# Tuning a minibinder against a Bacillota protein

Target, a large polyvalent protein associated domain-containing protein from Bacillota: MLSFERVLEAFREHLTEDTGVEVVPTRHGCTFLTWDDRRENWDTAEICLTPEALLDRLTGAVESYEQCRLLDGTRDPTDAERKAFAEAAERYRKRCLERP

Starting design, a 93-residue minibinder: MGKENYTEDDLYDVVSELKRIIKEGLRKGLSDEEIARRLKEYVDLMFGLAPEEKKQKFLKFVWKNILMFILLSYPKAYSLLKAIKRNVFPGVR

A model of the two together, with the target as the first chain:
Amino acid sequence: MLSFERVLEAFREHLTEDTGVEVVPTRHGCTFLTWDDRRENWDTAEICLTPEALLDRLTGAVESYEQCRLLDGTRDPTDAERKAFAEAAERYRKRCLERP
Amino acid sequence: MGKENYTEDDLYDVVSELKRIIKEGLRKGLSDEEIARRLKEYVDLMFGLAPEEKKQKFLKFVWKNILMFILLSYPKAYSLLKAIKRNVFPGVR
């Protein structure tokens, strides 16, 4: 069974680095935050009411981060690059599906 | 309100206003083209007095930050991102 704790543990490395995103547990689920450029406020906040929603959102965040890190907005990714970004995110996603 | 030159802090303030326009437009349900048009209006106002060489540097800075904002905050908004690139940052690369 997927839990919020399991998702957070699987993505720990991504969440502990300054990647521009953060997750805050609440009574009603986990809030997914994106930080502004100067880290003085958040740009957006989205409540993830299920571990599955959080997993999907964090998977997308890893893909987006890899695109920003490697291409830096200079061009659109190729199909091979899109696959590489998805593979990077899949490594995190698989941790959630593995038995502890 | 437009200036000939912008410090890095000034450019982040421009980025912040563009983010506000995007968030408000999405909240209001504006089309991607209308959001892009509003962003272009602001960018033209703010950078209209800048010499062309400086304007291109400012546009590159702002585009990079807007792209990262959308990719991280609205990862499924591909149509919006394309409308913004085409209408506001067509020469940036």

The site on the target combines a helical stretch (Arg57 to Cys68), the loop after it (Leu71 to Thr74), and a strand-and-loop region carrying Thr34, Asp37, Arg38, Asp43 and Thr44. The binder's helix 1 faces this last region, while its helix 3 reaches across all three.

Every structure here is computed, and every effect on binding is a judgment from the modelled interface, not a measurement. Each mutant is made from the best design so far, called the parent, and compared with it. All changes are in the binder.

## The end of helix 3 and beyond

S73W replaces the serine that ends helix 3, which hydrogen-bonds to target Thr34, rests against Thr44 and makes a backbone hydrogen bond to Arg57. Carrying S73W, the binder is predicted to be severely impaired relative to the parent. The mutant has no reliable docked arrangement. A spot fitted to a small hydroxyl probably has no room for an indole ring.

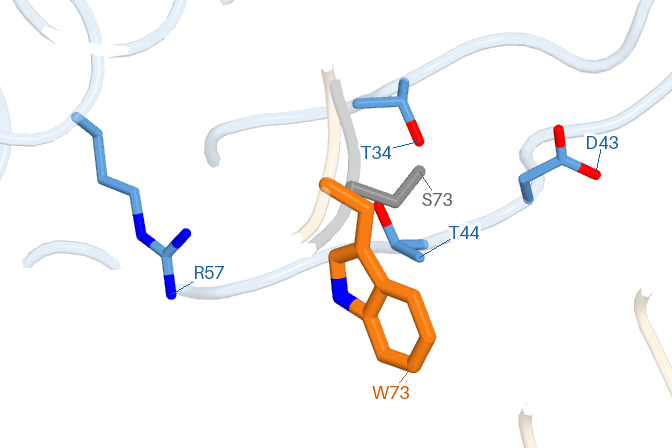
S73W beside target Thr34, Asp43, Thr44 and Arg57, with the old side chain gray, the new one orange and target residues blue. Here and below, any dashes link polar atoms that lie close in one sampled model; the text goes by what most predictions agree on, which may be fewer bonds.

Y78K changes a helix 4 tyrosine that has no consistent contact with the target. Against the parent, it is predicted to leave a far poorer binder. The lysine makes no lasting contact either, so the interface offers no explanation. The tyrosine may support the binder's own fold.

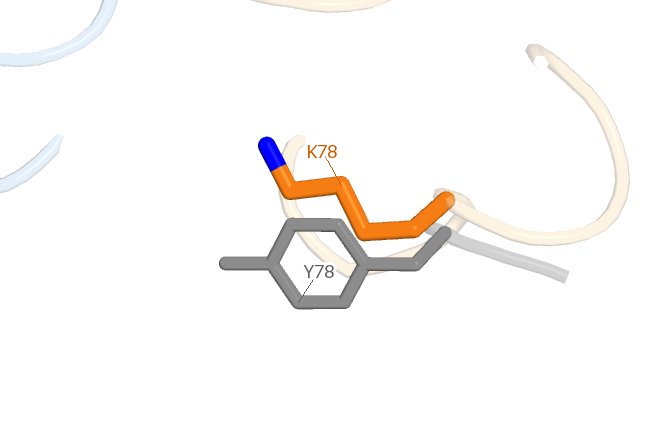
Y78K, with no target residue near enough to draw.

## Helix 1 and the target's aspartates

K23R alters a helix 1 lysine that hydrogen-bonds to the backbone of target Asp43. Binding-wise, the mutant is predicted to be essentially unchanged. Arginine keeps that bond and adds a salt bridge to Asp43. Elsewhere, binder Trp63 settles against target Gly73, and binder Lys64 loses its salt bridge to target Asp72. Either positive side chain seems to serve, and the parent keeps lysine.

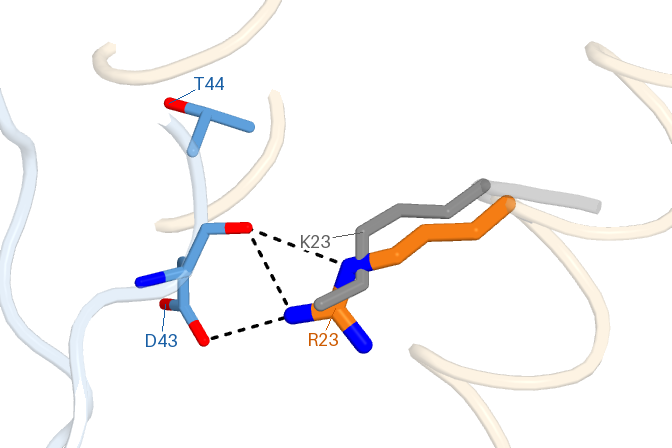
K23R with target Asp43 and Thr44.

K19Y replaces a lysine one turn earlier, which lies against target Asp43 and forms salt bridges with both it and Asp37. With tyrosine here, the binder is likely much poorer than the parent, and the prediction settles on no dependable placement. A bulky, neutral ring presumably cannot stand in for a positive charge between carboxylates.

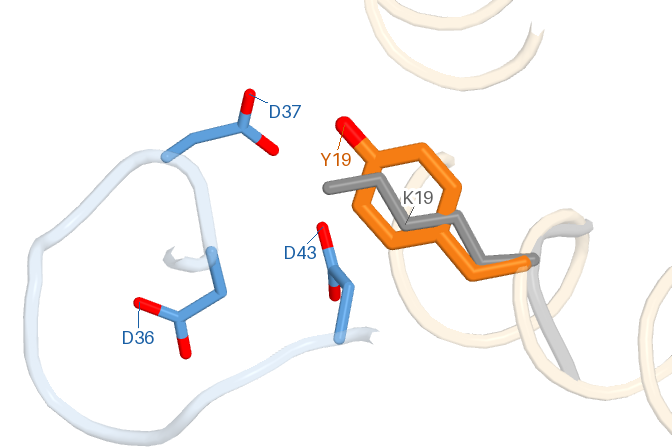
K19Y laid onto the parent's pose, with target Asp36, Asp37 and Asp43.

K19D puts aspartate in place of the same bridging lysine. The computed result is much weaker binding, again without a trustworthy pose. An acid would repel the target's aspartates, but since neutral tyrosine also fares badly, losing the positive charge may be damaging enough.

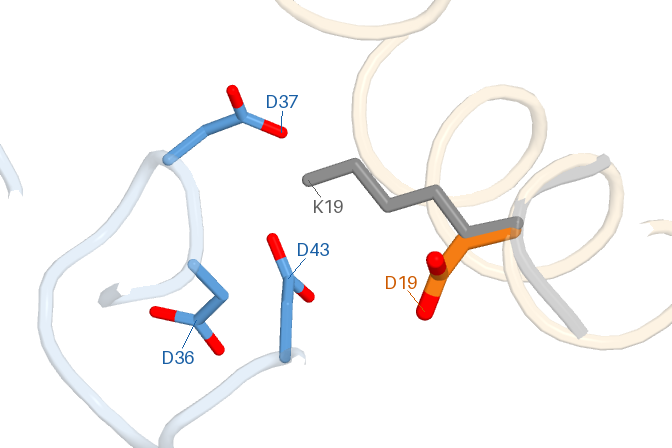
K19D laid onto the parent's pose, with target Asp36, Asp37 and Asp43.

## The flanks of the site

W63Q changes a helix 3 tryptophan that only grazes target Gly73. The mutant is predicted to lose a great deal of affinity. Glutamine hydrogen-bonds to the Gly73 backbone, and binder Lys85 gains a salt bridge to target Asp76, so the contacts do not account for the loss. The large ring may help hold helix 3 in position.

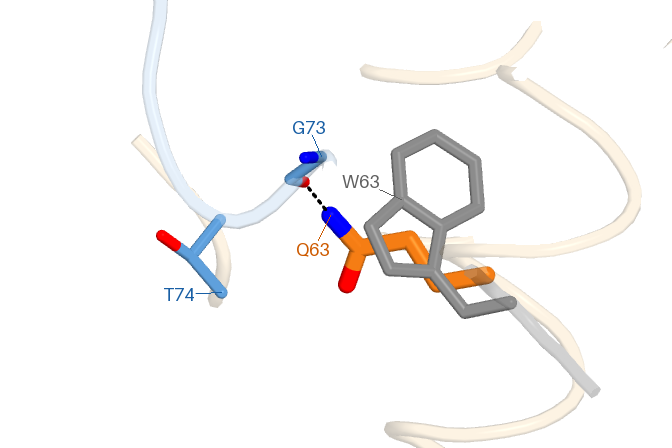
W63Q with target Gly73 and Thr74.

D9R reverses the charge of a helix 1 aspartate that forms a salt bridge with target Arg38. Carrying D9R, the binder is impaired in predicted binding. The new arginine merely brushes Arg38, and binder Lys64 loses its hold on target Asp72. Trading an attractive pair for like charges is the likely cause.

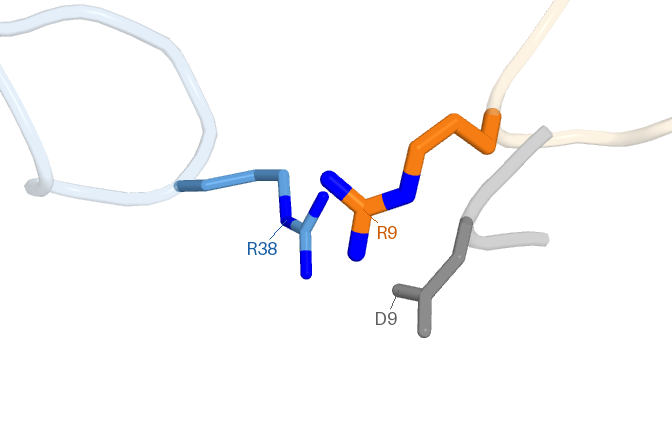
D9R with target Arg38.

## The middle of helix 3

M68K replaces a methionine that lies against target Cys68. Against the parent, it is predicted to make a better binder, and this mutant becomes the parent. Lysine still leans on Cys68 and forms no new salt bridge, so direct contacts leave the gain unexplained. Its long carbon chain plausibly preserves the packing while its charge suits the acidic surface around target Asp37.

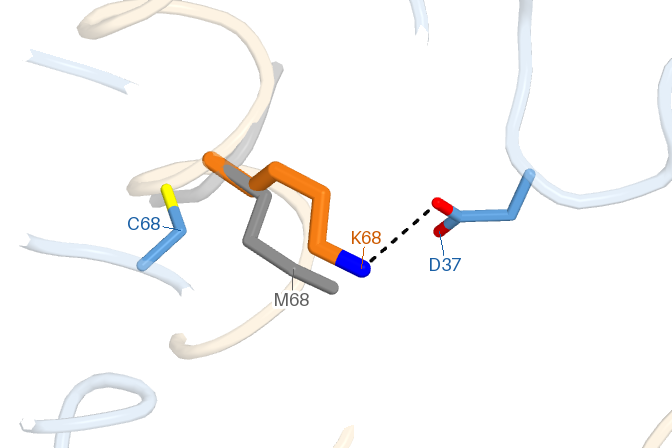
M68K with target Asp37 and Cys68.

L71P changes a leucine that nestles against target Gln67 and Cys68 and makes a backbone hydrogen bond to Ser64. Binding-wise, the mutant is predicted to be badly impaired. Proline keeps the backbone bond but gives up the packing. Other contacts shift: binder Leu72 reaches target Val21 and Thr34, Tyr12 swaps packing on target Asp37 for a hydrogen bond, Asp13 loses its salt bridge to target Arg38, and Ser73 loses a hydrogen bond to target Thr44. Proline probably both removes useful hydrophobic surface and distorts the helix.

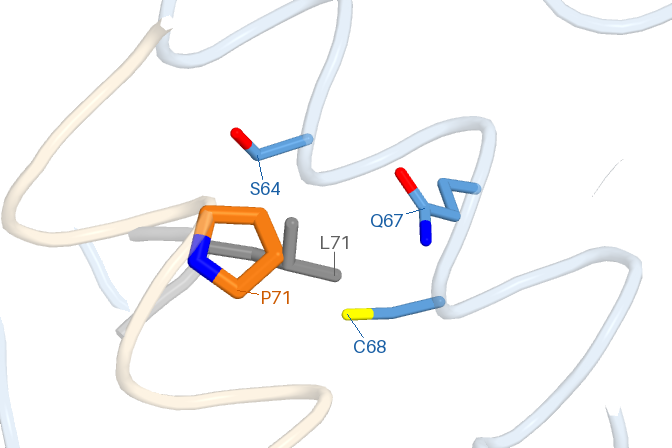
L71P with target Ser64, Gln67 and Cys68.

L67W enlarges a leucine whose only partner is target Gly73. With tryptophan here, the binder is likely better than the parent, and the change is carried forward alongside M68K. The ring spreads over target Gln67, Cys68, Leu71, Asp72 and Gly73, although binder Asp13 loses its salt bridge to target Arg38. The broad indole seems to cover the junction of target helix and loop in a way leucine cannot.

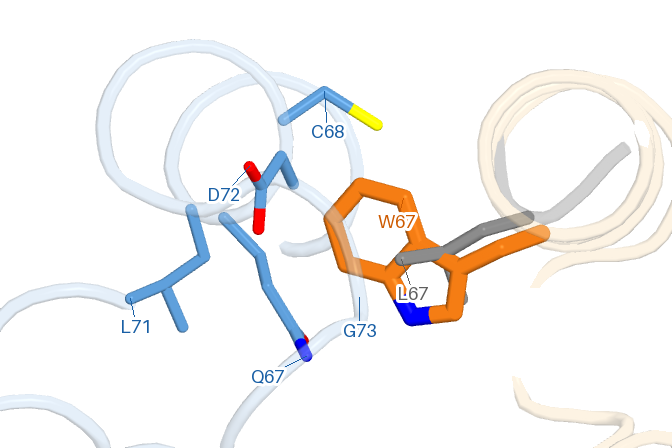
L67W with target Gln67, Cys68, Leu71, Asp72 and Gly73.

## Around the rim

K64R alters a helix 3 lysine that, in this parent, rests on target Asp72 without a salt bridge. Computed binding is about the same, and the parent stands. Arginine keeps the packing and adds a salt bridge to Asp72. That pair may be worth little because it competes with water at the edge of the site.

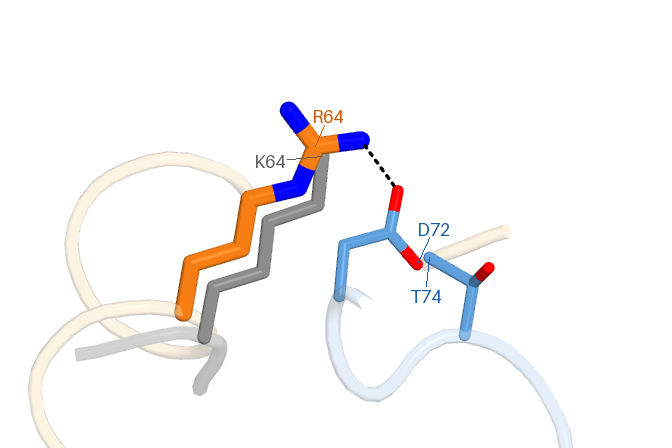
K64R with target Asp72 and Thr74.

F58Y adds a hydroxyl to a helix 3 phenylalanine that makes no persistent target contact. The mutant is predicted to keep its affinity, and is not adopted. Tyrosine also stays clear of the target, and the retained ring probably preserves any role within the binder.

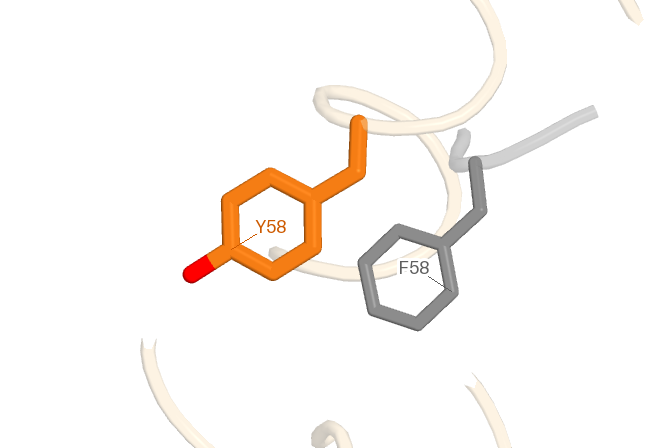
F58Y, with no target residue near enough to draw.

K64T shortens the lysine resting on target Asp72 and removes its charge. Carrying K64T, the binder is roughly unchanged in predicted binding, so lysine stays. Threonine touches Asp72 and hydrogen-bonds to its backbone. Salt bridges also appear from binder Asp13, Lys19 and Lys60 to target Arg38, Asp37 and Asp72, respectively. With lysine, arginine and threonine all comparable, position 64 appears not to need a charge.

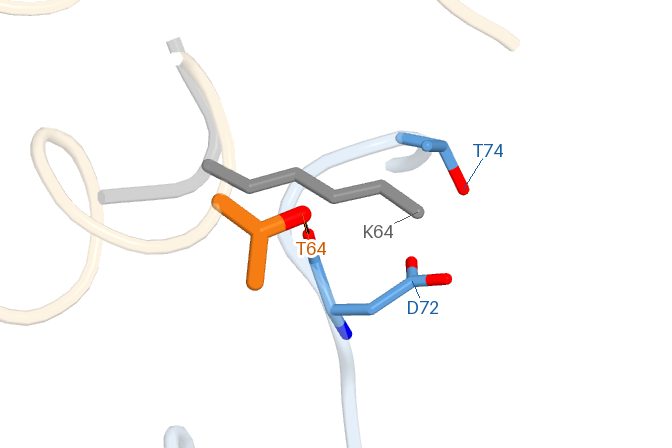
K64T with target Asp72 and Thr74.

K76R changes a lysine in the loop after helix 3 that has no regular partner on the target. Against the parent, it is predicted to leave binding much as it was, and it is not kept. Arginine reaches target Asp56 and Glu63 to form salt bridges. Their benefit may be offset by the cost of stripping water from the charges and fixing a flexible side chain.

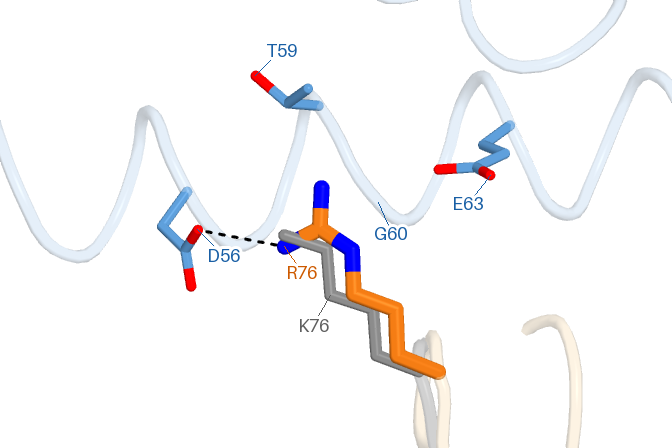
K76R with target Asp56, Thr59, Gly60 and Glu63.

## Near target Asp37 and Asp43

K23E reverses the charge of the helix 1 lysine bonded to the backbone of target Asp43. Binding-wise, the mutant is predicted to be impaired. Glutamate loses the hydrogen bond and only skims Asp43 and Thr44. Since arginine is tolerated here, the position seems to call for a positive hydrogen-bond donor.

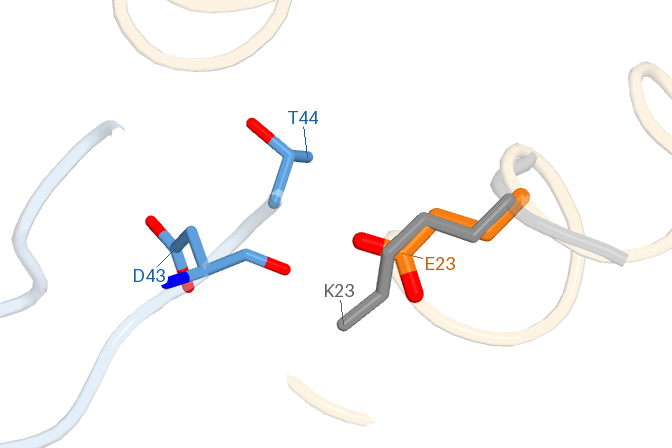
K23E with target Asp43 and Thr44.

F69R replaces a helix 3 phenylalanine lying against target Asp43. With arginine here, the binder is likely far poorer than the parent. Yet the arginine forms salt bridges with target Asp37 and Asp43, packs against Asp37 and hydrogen-bonds to the Trp35 backbone, while binder Leu71 and Lys85 gain contact with target Ser64 and Thr74, respectively. The arginine also comes close to the like charge of target Arg39. That repulsion may contribute, but proximity to Arg39 need not explain so large a loss, and the missing aromatic packing may matter more.

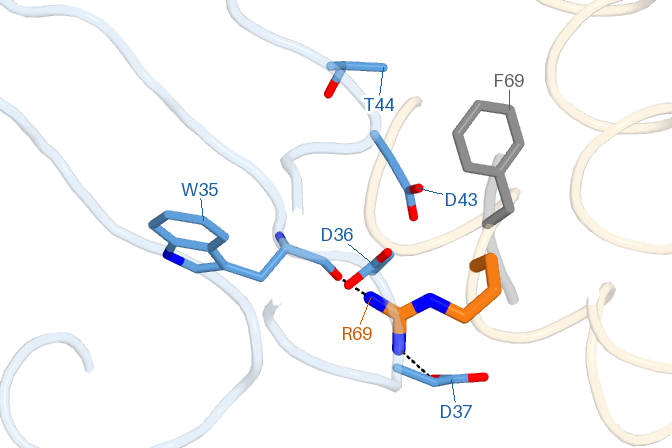
F69R with target Trp35, Asp36, Asp37, Asp43 and Thr44.

K68R changes the lysine introduced earlier, which leans on target Cys68. Computed binding is essentially unaltered, and the parent is retained. Arginine keeps the Cys68 contact and forms a salt bridge with target Asp37, but also approaches Arg39. Binder Lys19 gains a salt bridge to Asp37 too, and Trp63 packs against target Gly73. Attraction and repulsion may roughly cancel, leaving either long, positive side chain suitable.

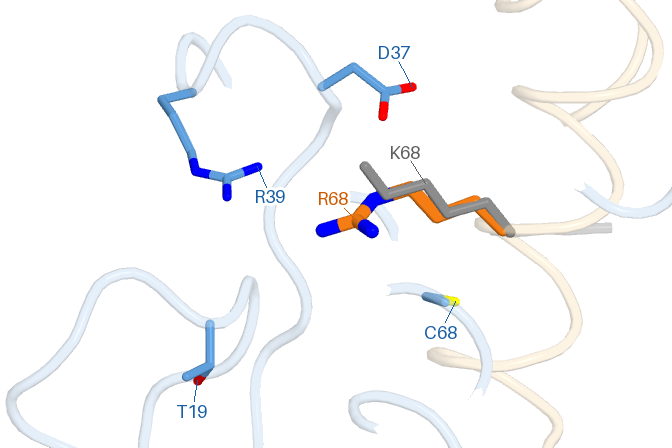
K68R with target Thr19, Asp37, Arg39 and Cys68.

## What this target wants

The best design carries L67W and M68K. It is predicted to bind far better than the starting design, with a confidently modelled interface.

Final sequence: MGKENYTEDDLYDVVSELKRIIKEGLRKGLSDEEIARRLKEYVDLMFGLAPEEKKQKFLKFVWKNIWKFILLSYPKAYSLLKAIKRNVFPGVR

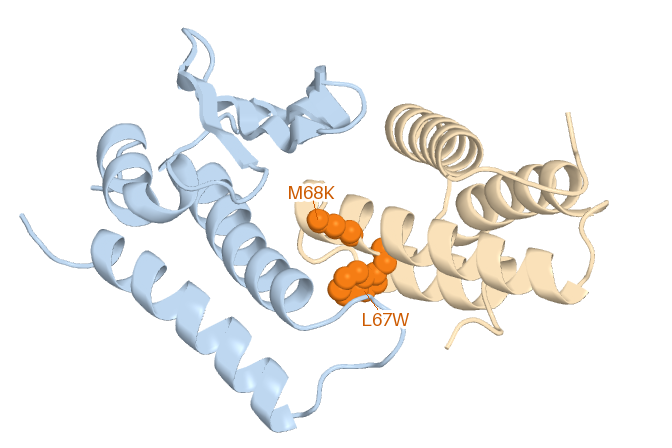
The final complex, with the target pale blue, the binder pale orange and the changed side chains, Trp67 and Lys68, as orange spheres.

The predictions favor an interface carried by helix 3 and supported by charges on helix 1. On helix 3, they favor a broad aromatic at binder position 67 over the target's helix-loop junction, lysine or arginine at 68 against target Cys68, phenylalanine at 69, leucine at 71 and a small, polar serine at 73. On helix 1, they favor lysine at 19 and lysine or arginine at 23, both facing target Asp43, with aspartate at 9 opposite target Arg38.

Binder Trp63, which hydrogen-bonds to the target's Gly73 backbone in the final model, and Tyr78 look worth keeping despite little or no contact. Positions 58, 64 and 76 tolerate the changes tried.

The predictions argue against acids at 19 or 23, tyrosine at 19, arginine at 9 or 69, proline at 71 and bulk at 73. They also give little reason to chase extra salt bridges: no change that forms a new one at the altered position improves predicted binding.